Mutations in a minibinder designed against the flagellar protein YvyF

The target was the flagellar protein YvyF from Halobacillus.

Target sequence: MGELANCSRCNGLFLKGSSTVCPECRKQEEKDFHIVYAFLRKKQNRTATVEEIEVETGVSERQIRQFVKQKRLHPVHFPNLSYGCEKCGAAIIEDRLCDSCKESIQKGLHVRERNASLEAKKEQQEREETNRTYYSW

Starting binder sequence: SDYFVEMVEAILKDIYEDDDEDPDFPFEDIYYMIKEQADKYSDKQVRRMFRLLRYYRKKFYIKRKLKKLLN

Predicted starting complex, target first:
């Protein structure tokens, strides 16, 4: 069964199945795909960037990147749909960083959070040990 | 849900009707597009899309050969 969710395109409530968009937006999504593909398949447009496609077709950059993520548009056939990771330069189709760089940053944050928690525990234990060694006066 | 099948047919028709189309258009792109989405559709719908692909690819090839002969 589906869960109630907000449509990622119109923010309306719908019963989410396999799709992140409501049925009405799914219909428009297919129309948008046709427009984008009709533009890209032209020889002179085949190397267009996502930004150029948005300007020429009116279909949002977010929607175009969704088509790439869904494997409906392949960077092998449309080479300028990908761009470089800001940290390592690897070819990516979304976000500022590739998955490897994102994992590296998240790993560093987790270590930092763990160290802060261990320092708090250490400080509490030191206070408890000081109290335990106190002779009753 | 039939909008994808209609879109595939529309794309193939557009490619065939385009006078300035790349003579080496990679129909493999459309083949893979259908294949990647095939599990979301009935066997009948998938077979229809591949029939349309073969039909328009053949028409495109014939049209291209005729244009070469006339030029």
């Amino acid at each position: 069964m589906g869960e109630l969710a907000n449509c990622s395109r119109c923010n309306g409530l719908f019963l989410k199945g396999s799709s992140t968009v409501c049925p009405e937006c799914r219909k428009q999504e297919e129309k948008d795909f046709h427009i984008v593909y009709a533009f890209l398949r032209k020889k002179q447009n085949r190397t267009a960037t996502v930004e150029e496609i948005e300007v020429e077709t009116g279909v949002s950059e977010r929607q175009i990147r969704q088509f790439v993520k869904q494997k409906r548009l392949h960077p092998v056939h449309f080479p300028n749909l990908s761009y470089g990771c800001e940290k390592c330069g690897a070819a990516i189709i979304e976000d500022r960083l590739c998955d490897s760089c994102k994992e590296s940053i998240q790993k560093g944050l987790h270590v930092r959070e763990r160290n802060a928690s261990l320092e708090a525990k250490k400080e509490q234990q030191e206070r408890e040990e000081t109290n335990r060694t106190y002779y009753s006066w | 849900s039939d909008y994808f099948v209609e879109m595939v047919e529309a794309i193939l028709k557009d490619i065939y009707e385009d006078d300035d189309e790349d003579p080496d258009f990679p129909f493999e792109d459309i083949y893979y597009m259908i294949k990647e989405q095939a599990d979301k559709y009935s066997d009948k719908q998938v077979r229809r899309m591949f029939r349309l692909l073969r039909y328009y690819r053949k028409k495109f090839y014939i049209k291209r050969k005729l244009k070469k002969l006339l030029n």

All structures and binding outcomes described here came from computational prediction, and none was measured experimentally.

The first design carried D2N in helix 1 of the binder and was predicted to strengthen binding. Neither aspartate nor asparagine made a persistent contact with the target, although binder M7 newly packed against target E30. The mutation removed a negative charge, but the contacts offered no direct explanation for the gain. This became the working design.

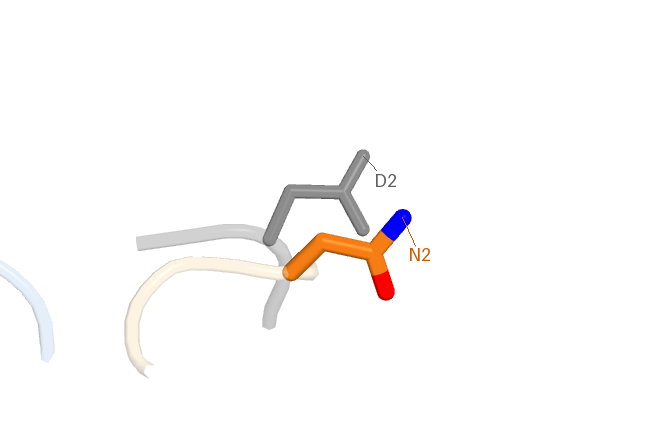
D2N, with the old side chain gray and the new one orange; target residues, blue in close-ups, were too distant to be drawn here. The close-ups each come from a single predicted structure, whose polar contacts are dashed; a bond that most other predictions lack is treated as absent in the text.

With Q37F in helix 2, the modelled interface deteriorated sharply. The glutamine had hydrogen-bonded to the backbone of target Q70 and rested against target R72, whereas the mutant could not be placed reliably on the target. A bulky aromatic ring may have been hard to accommodate there, and the mutation was discarded.

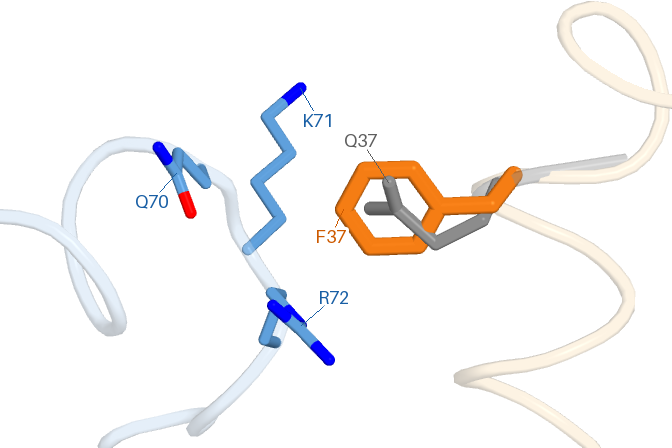
Binder mutation Q37F beside target Q70, K71 and R72.

D18G, in helix 1, was predicted to weaken binding greatly and was not kept. The aspartate had formed salt bridges with target R41 and K42, and no dependable binding mode emerged with glycine. Besides removing the charge, glycine may have loosened the end of the helix through its backbone flexibility.

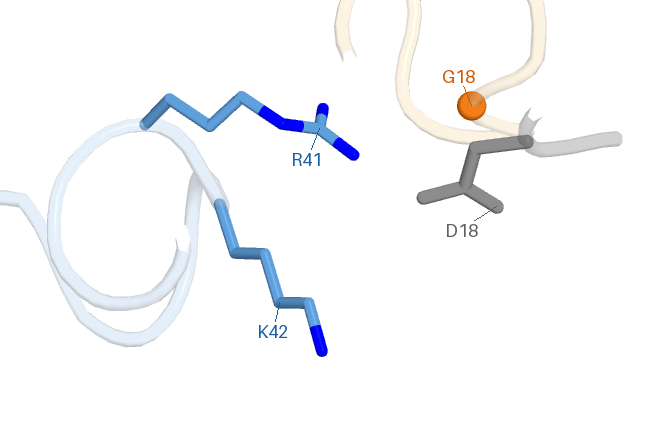
Binder mutation D18G with target R41 and K42.

The next design combined Y3K/I30M, and the modelled interface deteriorated. Binder Y3 in helix 1 had lain against target R26, K27 and E30, while binder I30 in helix 2 had only grazed target Y37. The mutant's placement was uncertain. Exchanging a ring for a positive charge beside two basic residues was plausibly unfavorable, but the two effects could not be separated. Both mutations were dropped.

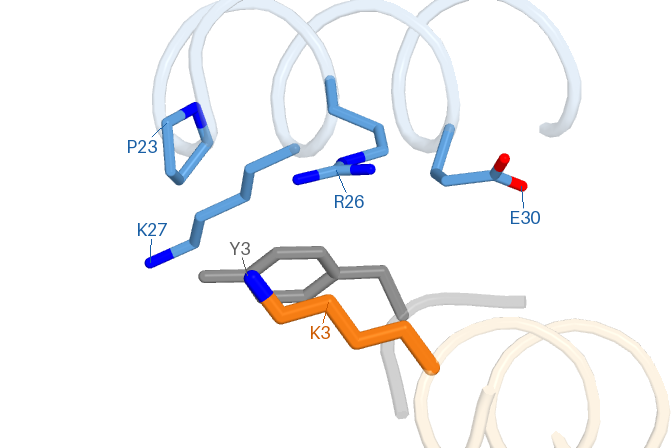
Binder mutation Y3K with target P23, R26, K27 and E30.

D29Y, in helix 2, was predicted to strengthen binding substantially. The aspartate had reached only target H77, through packing and a hydrogen bond. Tyrosine packed against target Y37, H77 and F78 and hydrogen-bonded to the backbone of target R72 and H74. Binder F25 exchanged its contact with target Y37 for contacts with R46, H77 and F78, while binder E21 lost a salt bridge to target R41. Tyrosine probably suited this site because its ring could join an aromatic cluster while its hydroxyl reached the loop backbone. The working design became D2N/D29Y.

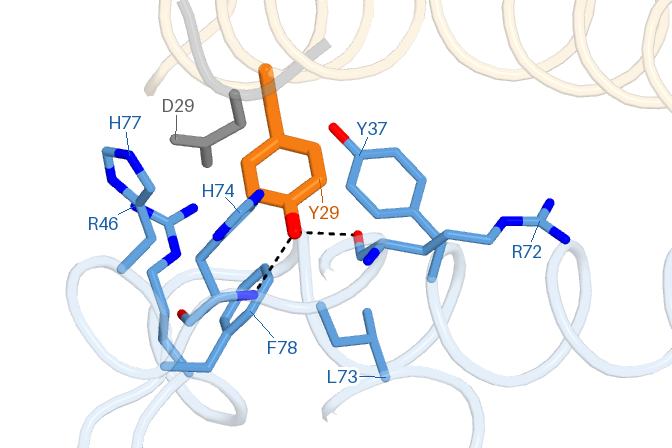
Binder mutation D29Y among target Y37, R72, H74, H77 and F78.

Introducing F25L in helix 2 made the modelled interface deteriorate. The phenylalanine had sat against target R46, H77 and F78, but leucine found no lasting contact, and the salt bridge from binder D22 to target R46 also disappeared. Leucine apparently lacked the reach and flat face of the ring, so F25 was retained.

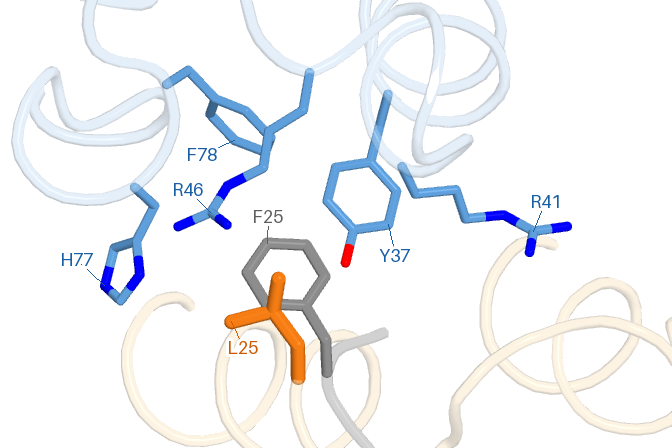
Binder mutation F25L near target R46, H77 and F78.

D20M, in the loop between binder helices 1 and 2, left predicted binding essentially unchanged and was not adopted. A salt bridge with target R41 gave way to methionine packing against the same arginine. Salt bridges from binder D18 to target K42 and from binder D22 to target R46 were also lost. Either these charge pairs contributed little or the new packing compensated for them.

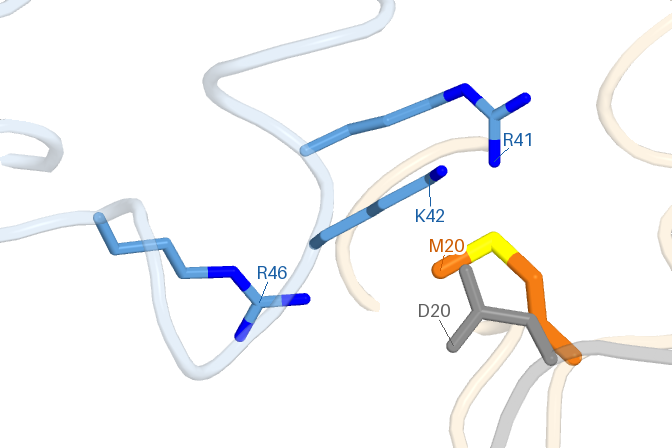
Binder mutation D20M with target R41, K42 and R46.

Much weaker binding was predicted for F4K in helix 1. The phenylalanine had contacted target E30 and R72, and lysine kept only E30. A new hydrogen bond from binder Y3 to target R26 did not make up the difference. The ring probably fitted against the arginine in a way that a flexible, like-charged side chain could not, and F4 stayed in the working design.

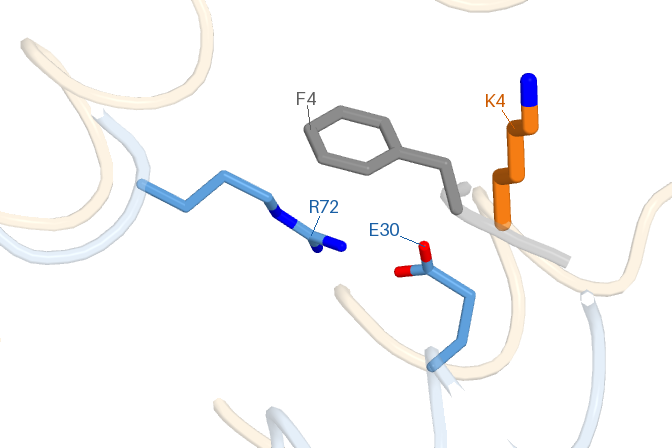
Binder mutation F4K with target E30 and R72.

The helix 1 pair F4W/A10T caused the modelled interface to deteriorate markedly and was set aside. Tryptophan preserved the contacts with target E30 and R72, and threonine packed against target H34, which alanine had only brushed. Binder Y3, however, lost its contact with target R26. These modest changes did not readily explain so large a decline, and either mutation could have been responsible.

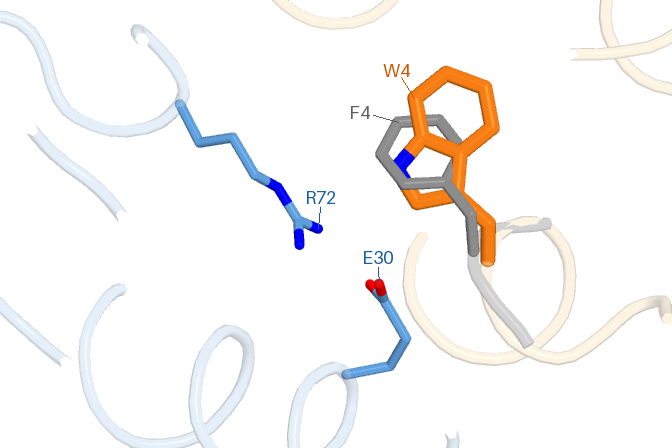
Binder mutation F4W with target E30 and R72.

D18E/Q37N made no appreciable difference to predicted binding. Glutamate maintained the salt bridges with target R41 and K42. The shorter asparagine gave up the hydrogen bond to the backbone of target Q70 and only skimmed target Q70, K71 and R72, and binder D22 lost its salt bridge to target R46. The glutamine's contacts therefore seemed dispensable, unless the two mutations offset each other. The working design remained D2N/D29Y.

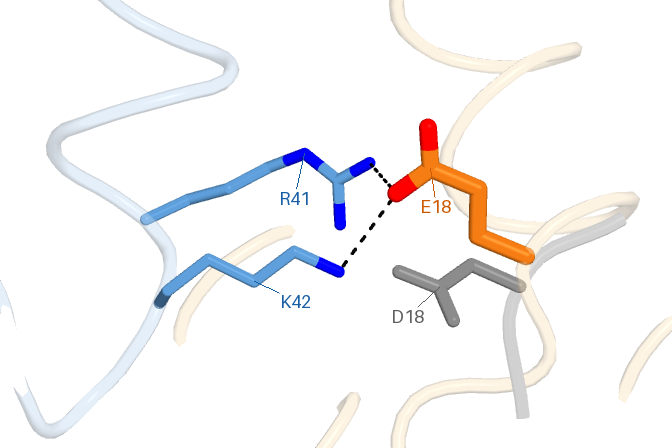
Binder mutation D18E beside target R41 and K42.

Y29A was predicted to weaken binding severely. Alanine still touched target H77, but lost the tyrosine's packing with target Y37 and F78 and its hydrogen bonds to the loop backbone. Contacts shifted elsewhere too: binder Y3 left target R26, and binder F4 and M7 left target E30. New contacts, including binder Y32 with target H77, did not compensate. This suggested that Y29 helped to seat the whole binder, and it was kept.

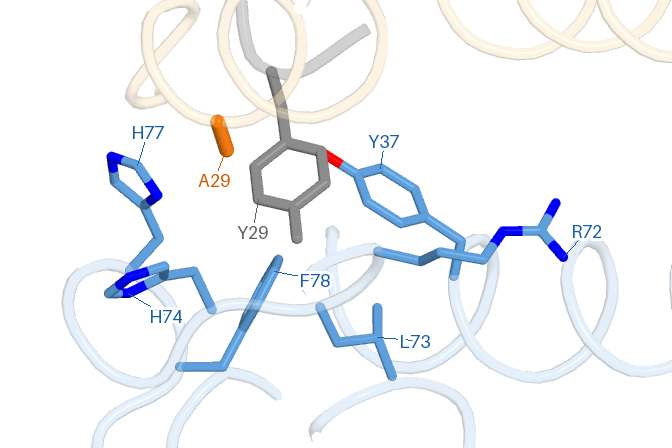
Binder mutation Y29A among target Y37, R72, H74, H77 and F78.

With Q37D, the modelled interface neither improved nor deteriorated appreciably. Aspartate held none of the glutamine's contacts with target Q70 and R72, and binder E36 no longer packed against target K71. Since these losses cost so little, the earlier decline with phenylalanine more likely reflected its bulk or hydrophobicity than a missing hydrogen bond. Q37D was not carried forward.

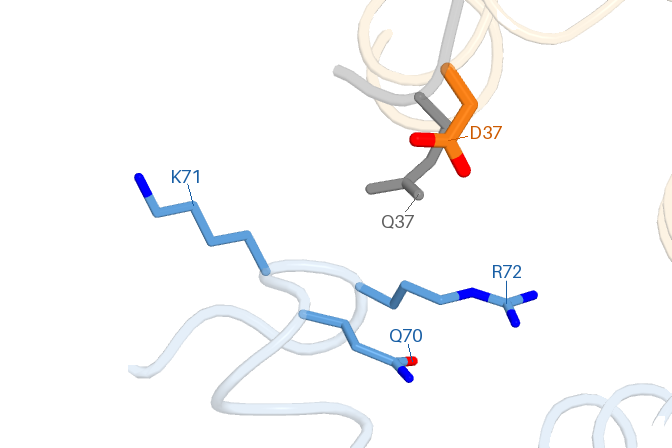
Binder mutation Q37D near target Q70, K71 and R72.

The loop mutation D20F was predicted to weaken binding greatly and was rejected. The aspartate had paired with target R41, and the mutant had no well-defined position on the target. Because methionine had been tolerated here, loss of charge alone was an unlikely cause. A rigid ring may have fitted the loop less well than a flexible chain.

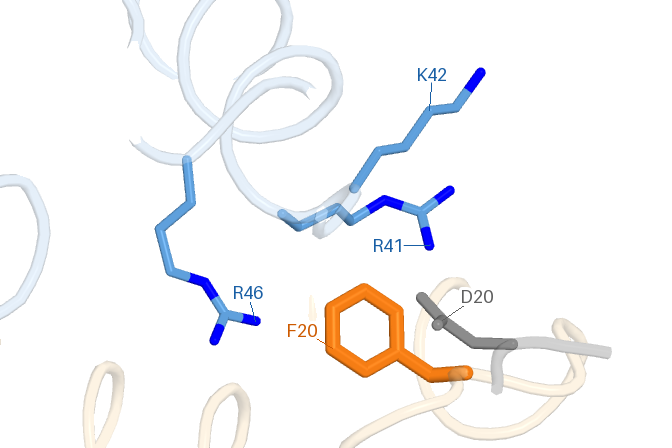
Binder mutation D20F with target R41, K42 and R46.

For Y3D/P26W, the modelled interface deteriorated considerably. Aspartate at binder position 3 kept contact with target K27 and E30 but not R26. In helix 2, binder P26 had touched target R41 and made a backbone hydrogen bond to target Y37; tryptophan lacked that bond and packed against target Y37, R41 and F78. Those same residues lost contact with binder Y29, I15 and F25, respectively. The large ring may thus have displaced its neighbors, though Y3D could also have contributed. Neither mutation was kept.

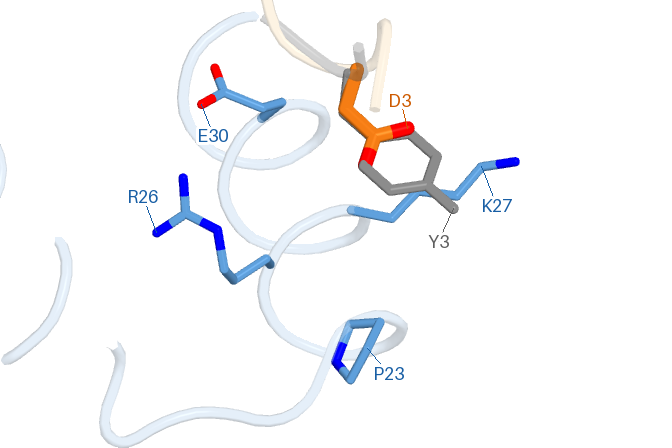
Binder mutation Y3D with target P23, R26, K27 and E30.

Predicted binding stayed about level with D18S/E36T. Serine gave up the salt bridges with target R41 and K42 and barely reached R41. In helix 2, threonine made only glancing contact with target K71, against which the glutamate had packed. Neither acidic side chain appeared essential, which supported a backbone explanation for D18G, although that mutation had been made before D29Y was present. The working design was unchanged.

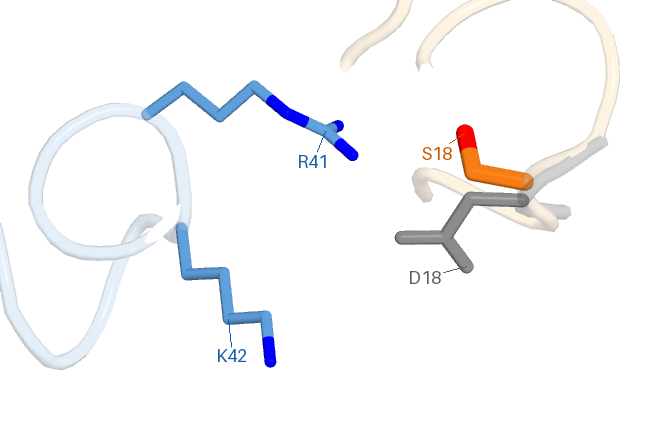
Binder mutation D18S with target R41 and K42.

The combination D18E/P26S improved the modelled interface. Glutamate formed the same salt bridges with target R41 and K42 as aspartate had. Serine preserved the backbone hydrogen bond to target Y37 but lacked the proline's packing against target R41. A longer acidic side chain or a less constrained start to helix 2 might have eased the fit, but the contacts did not settle this, and neither mutation was tested alone. Both entered the working design.

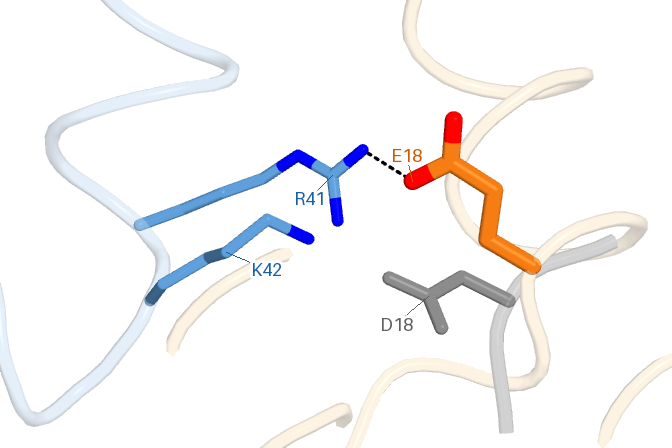
Binder mutation D18E with target R41 and K42.

The reversion Y29D was predicted to weaken binding drastically. The tyrosine had packed against target Y37, H74, H77 and F78 and hydrogen-bonded to the backbone of target R72 and H74. With aspartate, no reliable complex was obtained. As with alanine, a short side chain seemed unable to fill this aromatic site, and Y29 was retained.

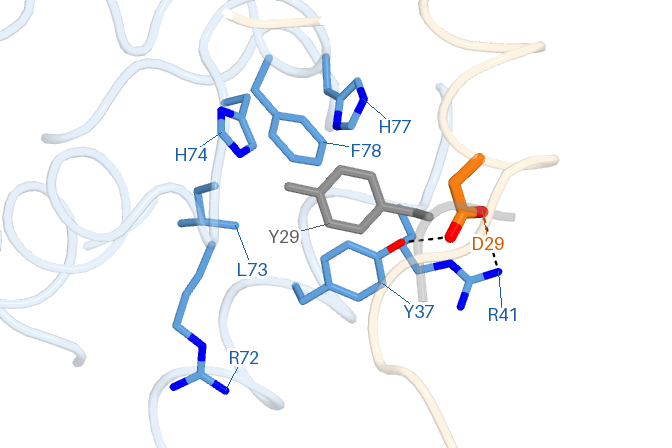
Binder mutation Y29D among target Y37, R72, H74, H77 and F78.

A10S/F25Q led to a poorer modelled interface and was not adopted. Serine at binder position 10, like alanine, scarcely reached target H34. Glutamine hydrogen-bonded to target R46 but lost the ring's packing against target R46, H77 and F78. Binder S26 also lost its backbone hydrogen bond to target Y37, while binder M7 gained contact with target H34. The result was consistent with the preference for phenylalanine suggested by F25L, although A10S may have played a part.

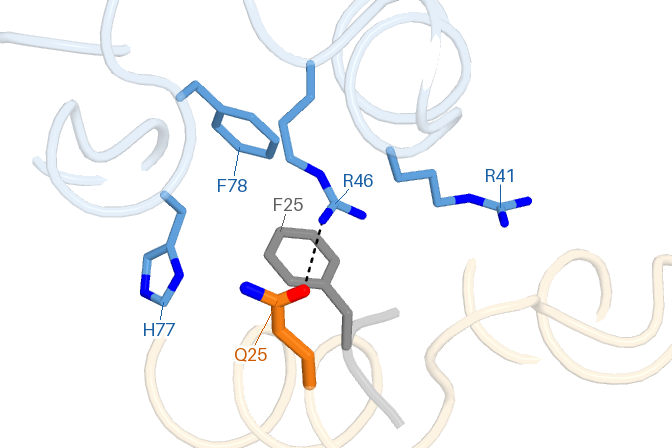
Binder mutation F25Q near target R41, R46, H77 and F78.

M7F/F25Y was predicted to weaken binding substantially, and both mutations were discarded. Binder M7 had lain against target E30 and F33, and binder F25 against target R46, H77 and F78. The mutant could not be positioned with confidence. Either the ring at position 7 or the added hydroxyl at position 25 might have crowded a close fit.

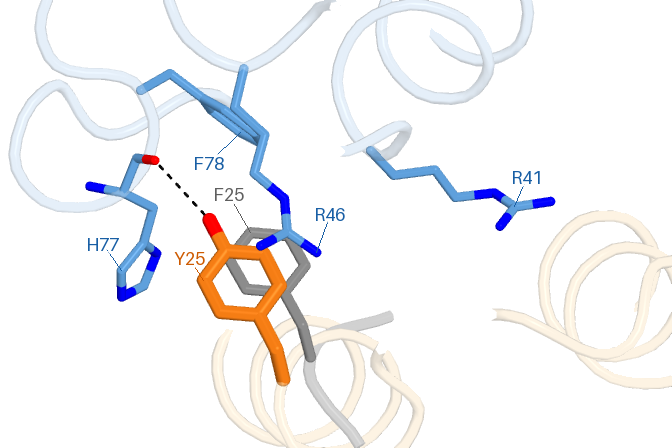
Binder mutation F25Y near target R41, R46, H77 and F78.

The best design overall was D2N/D18E/P26S/D29Y. Its interface was modelled with confidence, and it was predicted to bind much more strongly than the starting binder.

Final binder sequence: SNYFVEMVEAILKDIYEEDDEDPDFSFEYIYYMIKEQADKYSDKQVRRMFRLLRYYRKKFYIKRKLKKLLN

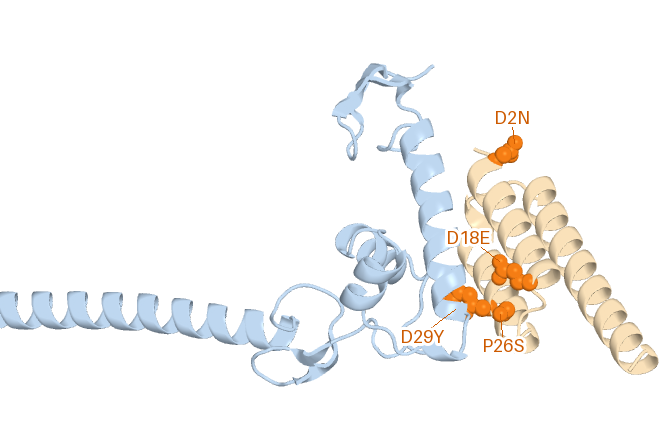
The whole final complex, with the target pale blue, the binder pale orange and the side chains changed by D2N/D18E/P26S/D29Y as orange spheres.

Taken together, the predictions favored a binder anchored by aromatic side chains of the proper size. The clearest preference was for tyrosine at binder position 29, packed among target Y37, H74, H77 and F78 and hydrogen-bonded to the loop backbone. Phenylalanine was preferred at binder position 25, against target R46, H77 and F78, and at position 4, against target E30 and R72. Binder Y3 and M7 extended the packing along helix 1, though they were changed only alongside other mutations, and binder I11, I15 and M33 supplied hydrophobic contacts that were never varied.

Around this core, acidic residues at binder positions 18, 20 and 22 complemented target R41, K42 and R46, but individual salt bridges appeared dispensable, as did the contacts of binder E36 and Q37. The predictions also favored asparagine at binder position 2 and the pairing of E18 with S26. They argued against short side chains at binder position 29, leucine at 25, lysine at 4, glycine at 18 and phenylalanine at 20 or 37. Less certainly, since the evidence came from paired mutations, they also disfavored charged residues at position 3, glutamine at 25 and added bulk at positions 4, 7, 25 and 26.